# Fitting an antibody to a sulfur carrier protein

We began with an antibody Fv lying across a largely helical face of its target, the molybdopterin synthase sulfur carrier subunit from Acidimicrobiales. Nothing was measured at the bench: every structure and every change in binding was a computed prediction.

The target sequence: MPRLLFFAAAREAAGLGAMDVTATTVSEAIGEAVARLPDSFGMVLPSCRVWLNGEPTDGHERCGEADEIAFIPPVSGGSL

The starting antibody: VH: EVQLVQSGPELKKPGASVKVSCKASGYNIANFVMNWVRQAPGQGLEWMGWIYGNYDVSTYADDFKGRFVFSLDTSVSTAYLQISSLKAEDTAVYYCERFNDPNNWGQGTLVTVSS VL: DIQVTQSPSSLSASVGDRVTITCITSTDVDSYLNWYQQKPGKVPKLLISGASTLRPGVPSRFSGSGSGTDFTLTISSLQPEDVATYYCLQYYSTPFTFGQGTKVEIK

Structure prediction before any mutation:
Amino acid sequence: MPRLLFFAAAREAAGLGAMDVTATTVSEAIGEAVARLPDSFGMVLPSCRVWLNGEPTDGHERCGEADEIAFIPPVSGGSL
Amino acid sequence: EVQLVQSGPELKKPGASVKVSCKASGYNIANFVMNWVRQAPGQGLEWMGWIYGNYDVSTYADDFKGRFVFSLDTSVSTAYLQISSLKAEDTAVYYCERFNDPNNWGQGTLVTVSS
Amino acid sequence: DIQVTQSPSSLSASVGDRVTITCITSTDVDSYLNWYQQKPGKVPKLLISGASTLRPGVPSRFSGSGSGTDFTLTISSLQPEDVATYYCLQYYSTPFTFGQGTKVEIK
């Protein structure tokens, strides 16, 4: 199962630091997380960068049991 | 408050297509899971799949892969279910459901497929 | 796919009775299980989310319990307005799966 990792504001919104999902693409993994996690996660998610195994992703990549998907919110204070 | 208003009943012949709309108000439909649920006459609830507008996600249960297509138009806050090549066994009520908290259901759309 | 089995398929009980409906899942779904009520001719309504969280506006006679594979919906004192079909749904993994439903009637 792919593993999702949540950092900073994304971790607080999710209420946990990691979870396993059964999805086979990054986009499906994101959707399974949004279905399981509190609404606060779905609200933070659009501002997060999403990385697959340390690389930026557009969500269409396949994923499996060895993969990690990280949710990285913007740094406090925002960017211009 | 959150409301989901679906399009009206449809009467179709086998082989036609139908597009059911589900207009949302009170939230941004892109940020939350929208389920589609089927209920054939006298039968139980059947999960068809879901759409999540961020990251272009749609997932379908096996029986609904192919002829059934979910989409969103966030500019008019509307989710759509399109069914192509209609069959008599597609006769059912089709519901949209905002899955997250707060949960809400559309009123259902009866699609009747009859020769 | 995760199989979800409800029992009983139907029941008939008197006003004031304690009613128990169960859902068993084929694999561990943690607490990712919802309970819905569908009254005759009405749209479904979420009663309980996350196995045990009572939704706002739902009467306190409804409660949910369980985790893992065994889940229970309880109506502590059945009322006439509780005549409905009750469904559970697992949302741990896709495809999400409904139980087949439990029809509750007043005798």

I'll mark the antibody's heavy and light chains with H: and L:, leaving target residues unprefixed. Numbering is sequential along each chain, not an antibody scheme.

The second heavy-chain loop set H:Y52 and H:Y55 against a hydrophobic patch formed by I30, V34, L45 and V50, while H:W50 lay over G31. H:V33, H:F99 and L:F96 gathered around A35. H:F32 rested against D39 and M43, and H:R98 formed a salt bridge with D39. From the light chain, L:Y32 and L:Y92 met R36.

## 1. Position H:99

The first replacement, F to Y at position H:99, was predicted to impair binding. Either ring rested on A35, but H:D101 now sat close to the like charge of D39. That repulsion, or the cost of placing a hydroxyl in a nonpolar contact, may have been responsible. The starting design remained our incumbent, the best so far.

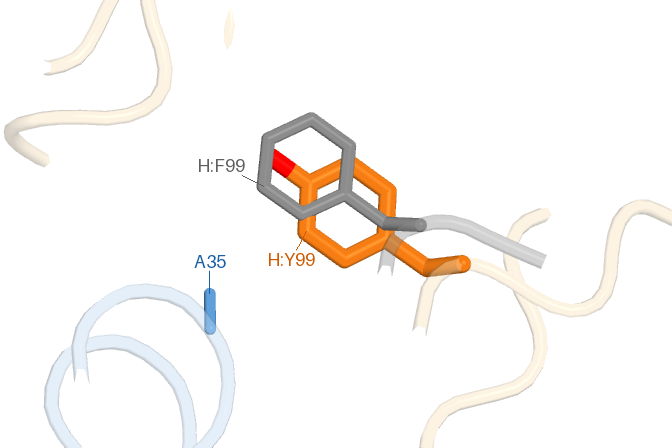
F to Y at position H:99 beside A35, with the old side chain gray, the new one orange and the target blue. Throughout, dashed lines are the polar contacts of just the one model drawn; only those that persist from model to model count as bonds in the text.

## 2. Positions L:91 and L:92

Combining Y to F at position L:91 with Y to R at position L:92 was predicted to be severely damaging. L:F91 sat more snugly against A35 and R36. L:R92 kept the backbone hydrogen bond to R36 but lost the tyrosine's packing against M1, T22 and R36, and put two positive charges together. I suspect the arginine, although this design could not separate the replacements.

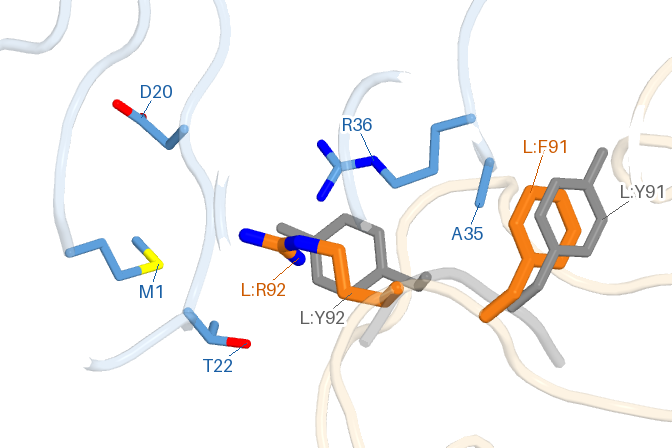
Y to F at position L:91 and Y to R at position L:92, with M1, T22, A35 and R36.

## 3. Position L:91

With Y to Q at position L:91, the antibody was expected to be a weaker binder. Both side chains only grazed A35 and R36, so the local contacts explained little. Farther away, H:Y55 lost touch with L45, hinting that the ring had helped set how the antibody sat.

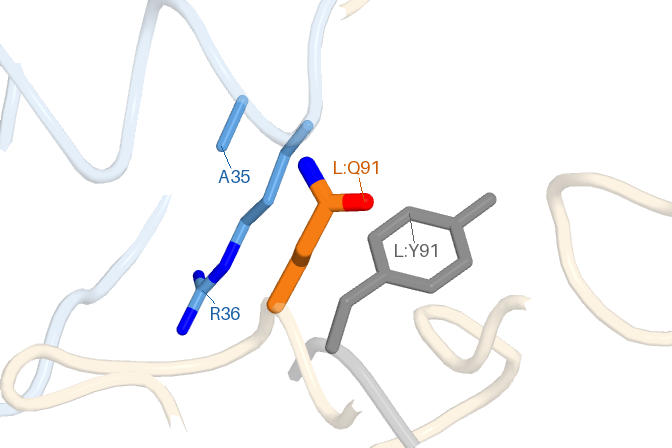
Y to Q at position L:91, near A35 and R36.

## 4. Position H:98

Next came R to K at position H:98, which was predicted to be tolerated, with no clear gain. Lysine kept the salt bridge to D39, so either positive side chain apparently served at this entrance to the third heavy-chain loop. The incumbent kept its arginine.

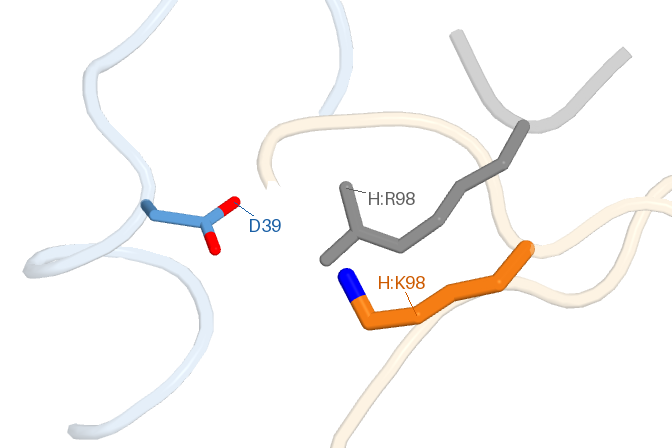
R to K at position H:98, shown with D39.

## 5. Position H:56

Changing D to L at position H:56 was predicted to leave binding about the same. Neither residue made a lasting contact with the target, so the leucine probably had nothing to bury itself against. L:T94 gained packing against E32, but the replacement was not retained.

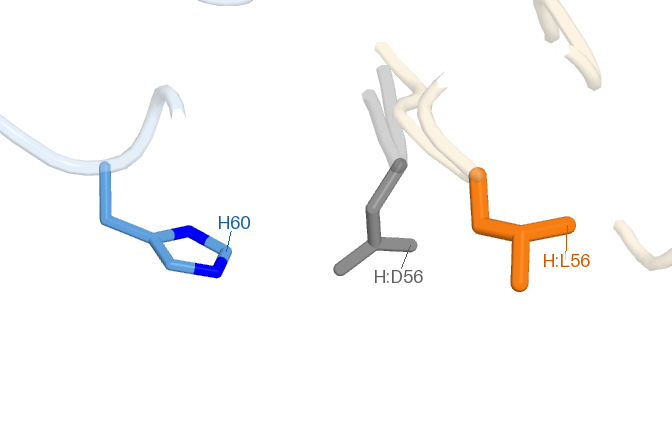
D to L at position H:56, with the target's histidine H60.

## 6. Positions H:32 and L:32

A design carrying F to W at position H:32 and Y to K at position L:32 was predicted to bind far worse. Previously, H:F32 had lain against D39 and M43, and L:Y32 against R36. Afterward, the complex could not be placed reliably, leaving no new contacts to interpret. An oversized ring and a lysine repelled by R36 were both plausible culprits, but only guesses.

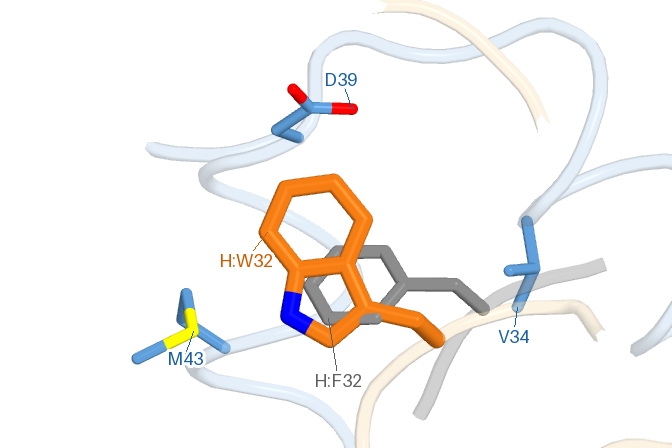
F to W at position H:32, with V34, D39 and M43.

## 7. Position L:92

On its own, Y to N at position L:92 was predicted to impair binding. Asparagine preserved the backbone hydrogen bond to R36 and added one through its side chain, yet gave up the packing against M1, T22 and R36. Arginine had lost that same packing in design 2, suggesting that a broad aromatic surface mattered more here than extra hydrogen bonding.

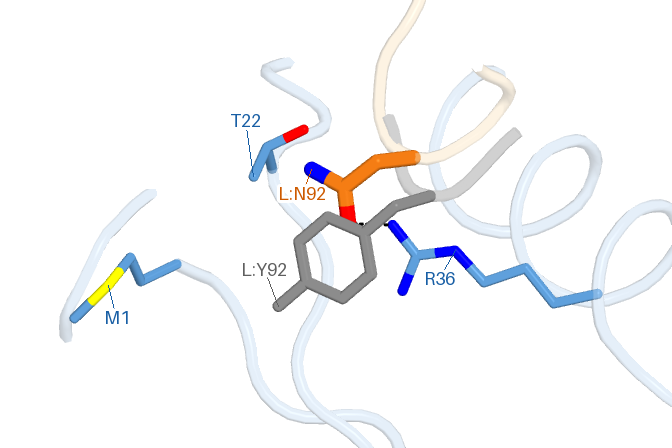
Y to N at position L:92, alongside M1, T22 and R36.

## 8. Position H:103

The replacement of N to S at position H:103 was predicted to improve binding greatly. Neither side chain held a steady contact with the target, and the differences appeared in another loop. H:Y52 gained G31, H:V57 gained E28, and H:Y55 traded L45 and V50 for S27. Perhaps the smaller residue let the third heavy-chain loop settle differently and reseated the antibody, though the contacts did not establish why the gain was so large. This design became the incumbent.

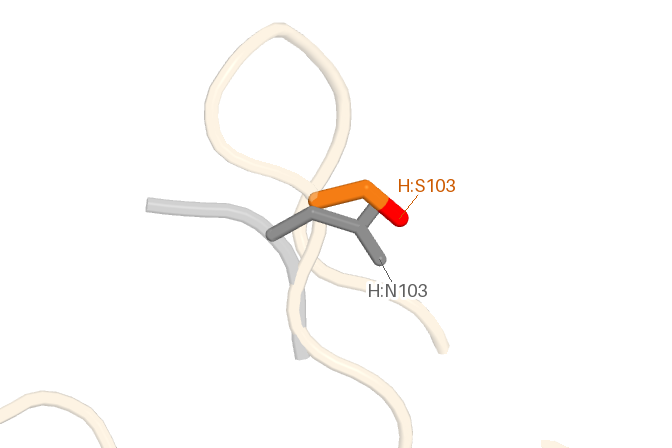
N to S at position H:103, with no target residue near enough to draw.

## 9. Position H:55

On that new background, Y to S at position H:55 was predicted to be damaging. The tyrosine had spanned S27, I30 and G59. Serine made hydrogen bonds with S27 but reached neither of the others, and H:V57 lost E28. Again, polar bonds seemed to be poor compensation for a ring's packing.

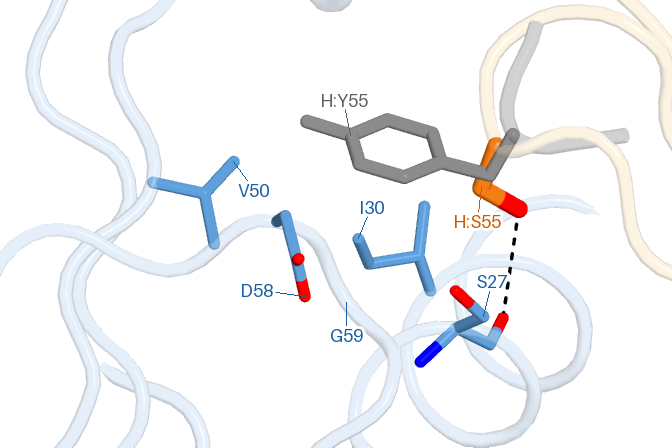
Y to S at position H:55, among S27, I30, V50, D58 and G59.

## 10. Position H:100

Changing N to Y at position H:100 was expected to give a weaker binder. In the incumbent, the asparagine merely brushed A35, whereas tyrosine lay against R36. The added contact did not explain the loss, although a bulky ring might have strained this loop.

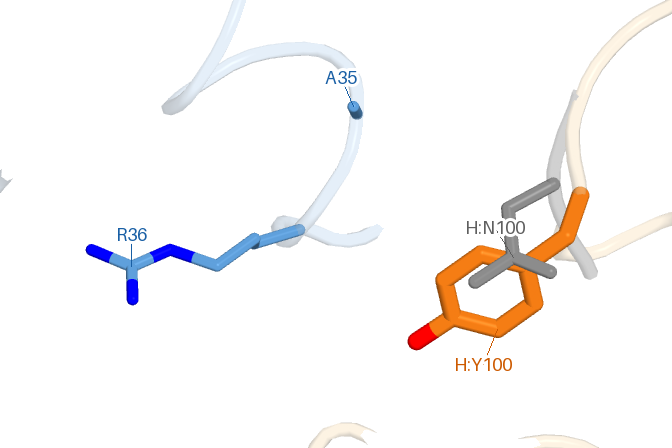
N to Y at position H:100, next to A35 and R36.

## 11. Positions H:52 and L:32

Together, Y to M at position H:52 and Y to W at position L:32 were predicted to impair binding severely. H:M52 still touched I30, G31 and V34 but no longer reached L45, while L:W32 stayed against R36. Elsewhere, H:N31 gained P46 and H:F32 lost M43. Flexible methionine may have covered the hydrophobic patch less well than a rigid ring, but the larger tryptophan could also have contributed.

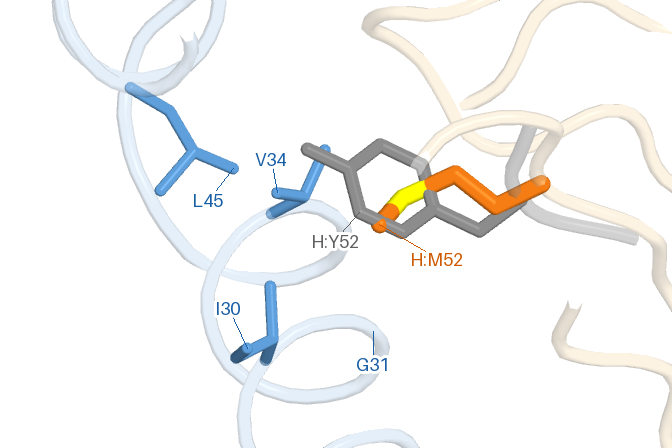
Y to M at position H:52, with I30, G31, V34 and L45.

## 12. Positions H:50 and L:93

Pairing W to H at position H:50 with S to G at position L:93 was predicted to be advantageous. Histidine lay over G31 as tryptophan had, while glycine gave up serine's packing on T22 and only skimmed T22 and E32.

Look, though, at the neighbours. H:N31 reached M43, H:N54 reached P46, and H:Y52 formed a hydrogen bond to the backbone of G42. In exchange, H:Y52 left G31, H:Y55 left S27 and H:V57 left E28. The heavy chain seemed to have shifted toward the stretch from G42 to P46, although this design alone could not assign the credit. Both replacements joined H:S103 in the new incumbent.

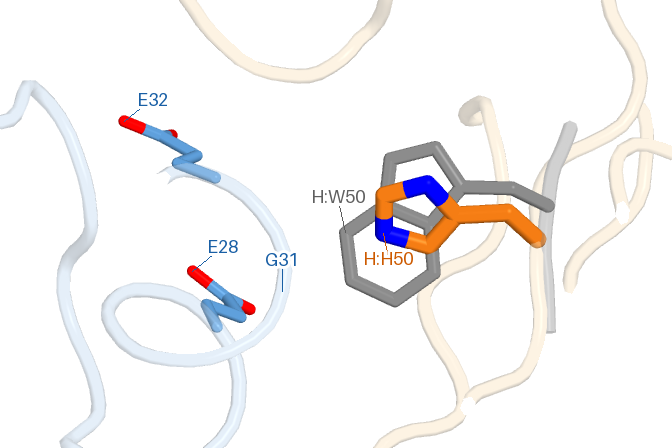
W to H at position H:50, shown with E28, G31 and E32.

## 13. Position L:96

With F to Y at position L:96, the design was predicted to bind worse. The ring stayed on A35, but H:Y52 lost its hydrogen bond to G42. As at H:99, an added hydroxyl seemed unwelcome around this alanine, whose methyl group offered it no polar partner.

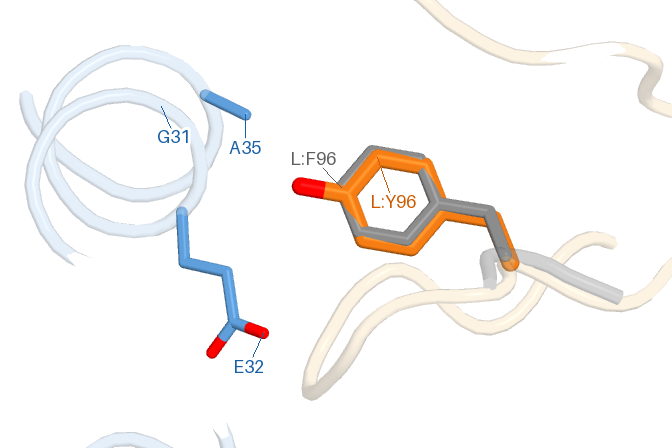
F to Y at position L:96, near G31, E32 and A35.

## 14. Position H:102

P to K at position H:102 was predicted to make little difference to binding. Proline had scarcely touched D39, and lysine formed a salt bridge with it. However, the negative H:D101 also came close to D39, so attraction and repulsion may have cancelled. The incumbent kept its proline.

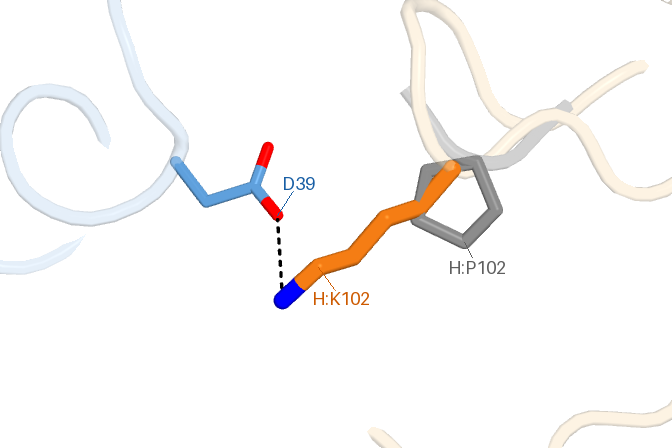
P to K at position H:102, beside D39.

## 15. Position H:50

Changing H to W at position H:50, with L:G93 still present, was predicted to impair binding. Either ring covered G31. With tryptophan back, H:V33 and H:Y52 also touched G31 and H:Y55 regained S27, but the contacts that design 12 had added with G42, M43 and P46 disappeared. This isolated a benefit of histidine, probably because its smaller ring let neighbouring residues reach that stretch. The glycine's own contribution remained unknown.

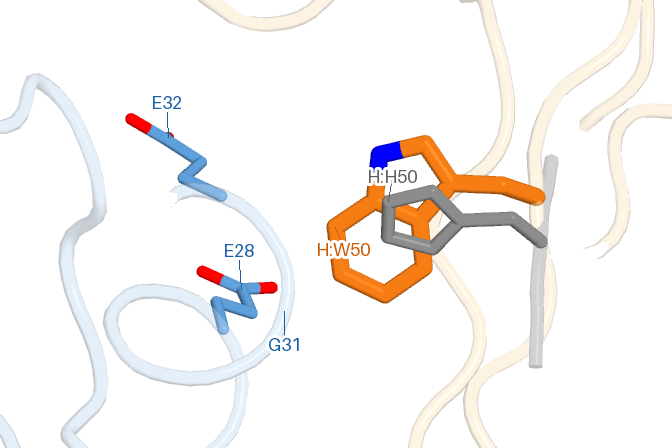
H to W at position H:50, with E28, G31 and E32.

## 16. Position H:52

The design with Y to H at position H:52 was expected to be a far weaker binder. Tyrosine had covered I30, V34 and L45 while bonding to the backbone of G42; histidine retained only I30. H:N31 also lost M43, H:V57 lost I30, and H:D56 lost its hydrogen bond to the target's H60. Histidine was probably too short and polar to span the patch and steady the surrounding loop.

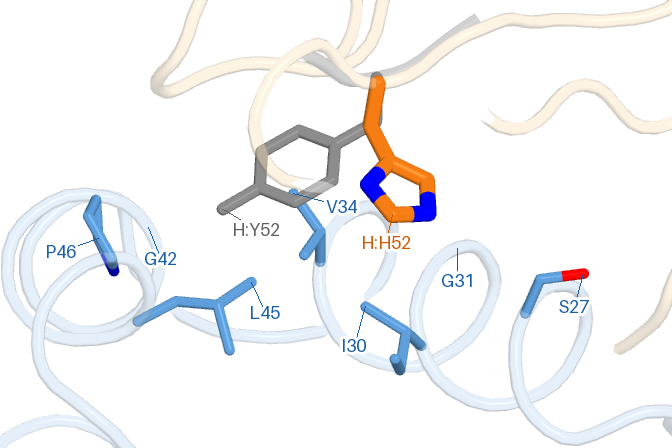
Y to H at position H:52, with target residues including I30, V34, G42 and L45.

## What the predictions favored

The overall best was design 12, which had a confidently modelled interface and was predicted to bind far better than the start. It carried N to S at position H:103, W to H at position H:50 and S to G at position L:93.

Its sequence: VH: EVQLVQSGPELKKPGASVKVSCKASGYNIANFVMNWVRQAPGQGLEWMGHIYGNYDVSTYADDFKGRFVFSLDTSVSTAYLQISSLKAEDTAVYYCERFNDPSNWGQGTLVTVSS VL: DIQVTQSPSSLSASVGDRVTITCITSTDVDSYLNWYQQKPGKVPKLLISGASTLRPGVPSRFSGSGSGTDFTLTISSLQPEDVATYYCLQYYGTPFTFGQGTKVEIK

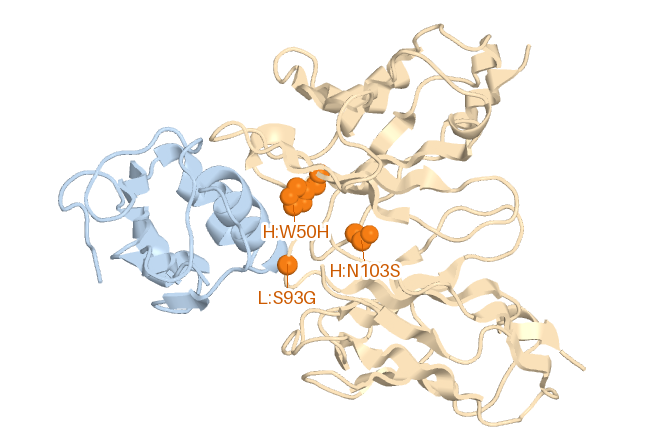
The whole final complex, with the target pale blue, the antibody pale orange and side chains that differ from the start as orange spheres.

So what did this target want? The predictions favored tyrosine at H:52, covering I30, V34 and L45 while bonding to G42, and at H:55, which ended against I30 and V50 with a hydrogen bond to the backbone of C48. They favored another tyrosine at L:92, spread over M1, T22 and R36, and preferred tyrosine to glutamine at L:91. Around A35, they favored nonpolar phenylalanines at H:99 and L:96.

Smaller side chains were preferred in two places: histidine at H:50, over G31, and serine at H:103, away from direct contact. Near D39, either arginine or lysine served at H:98, and a new salt bridge from H:102 brought no clear predicted gain.

The predictions argued against trading the interface tyrosines for smaller polar residues, adding hydroxyls around A35, or putting a bulky ring at H:100. More tentatively, because those replacements came in pairs, they favored leaving H:F32 and L:Y32 alone and keeping positive charge away from R36.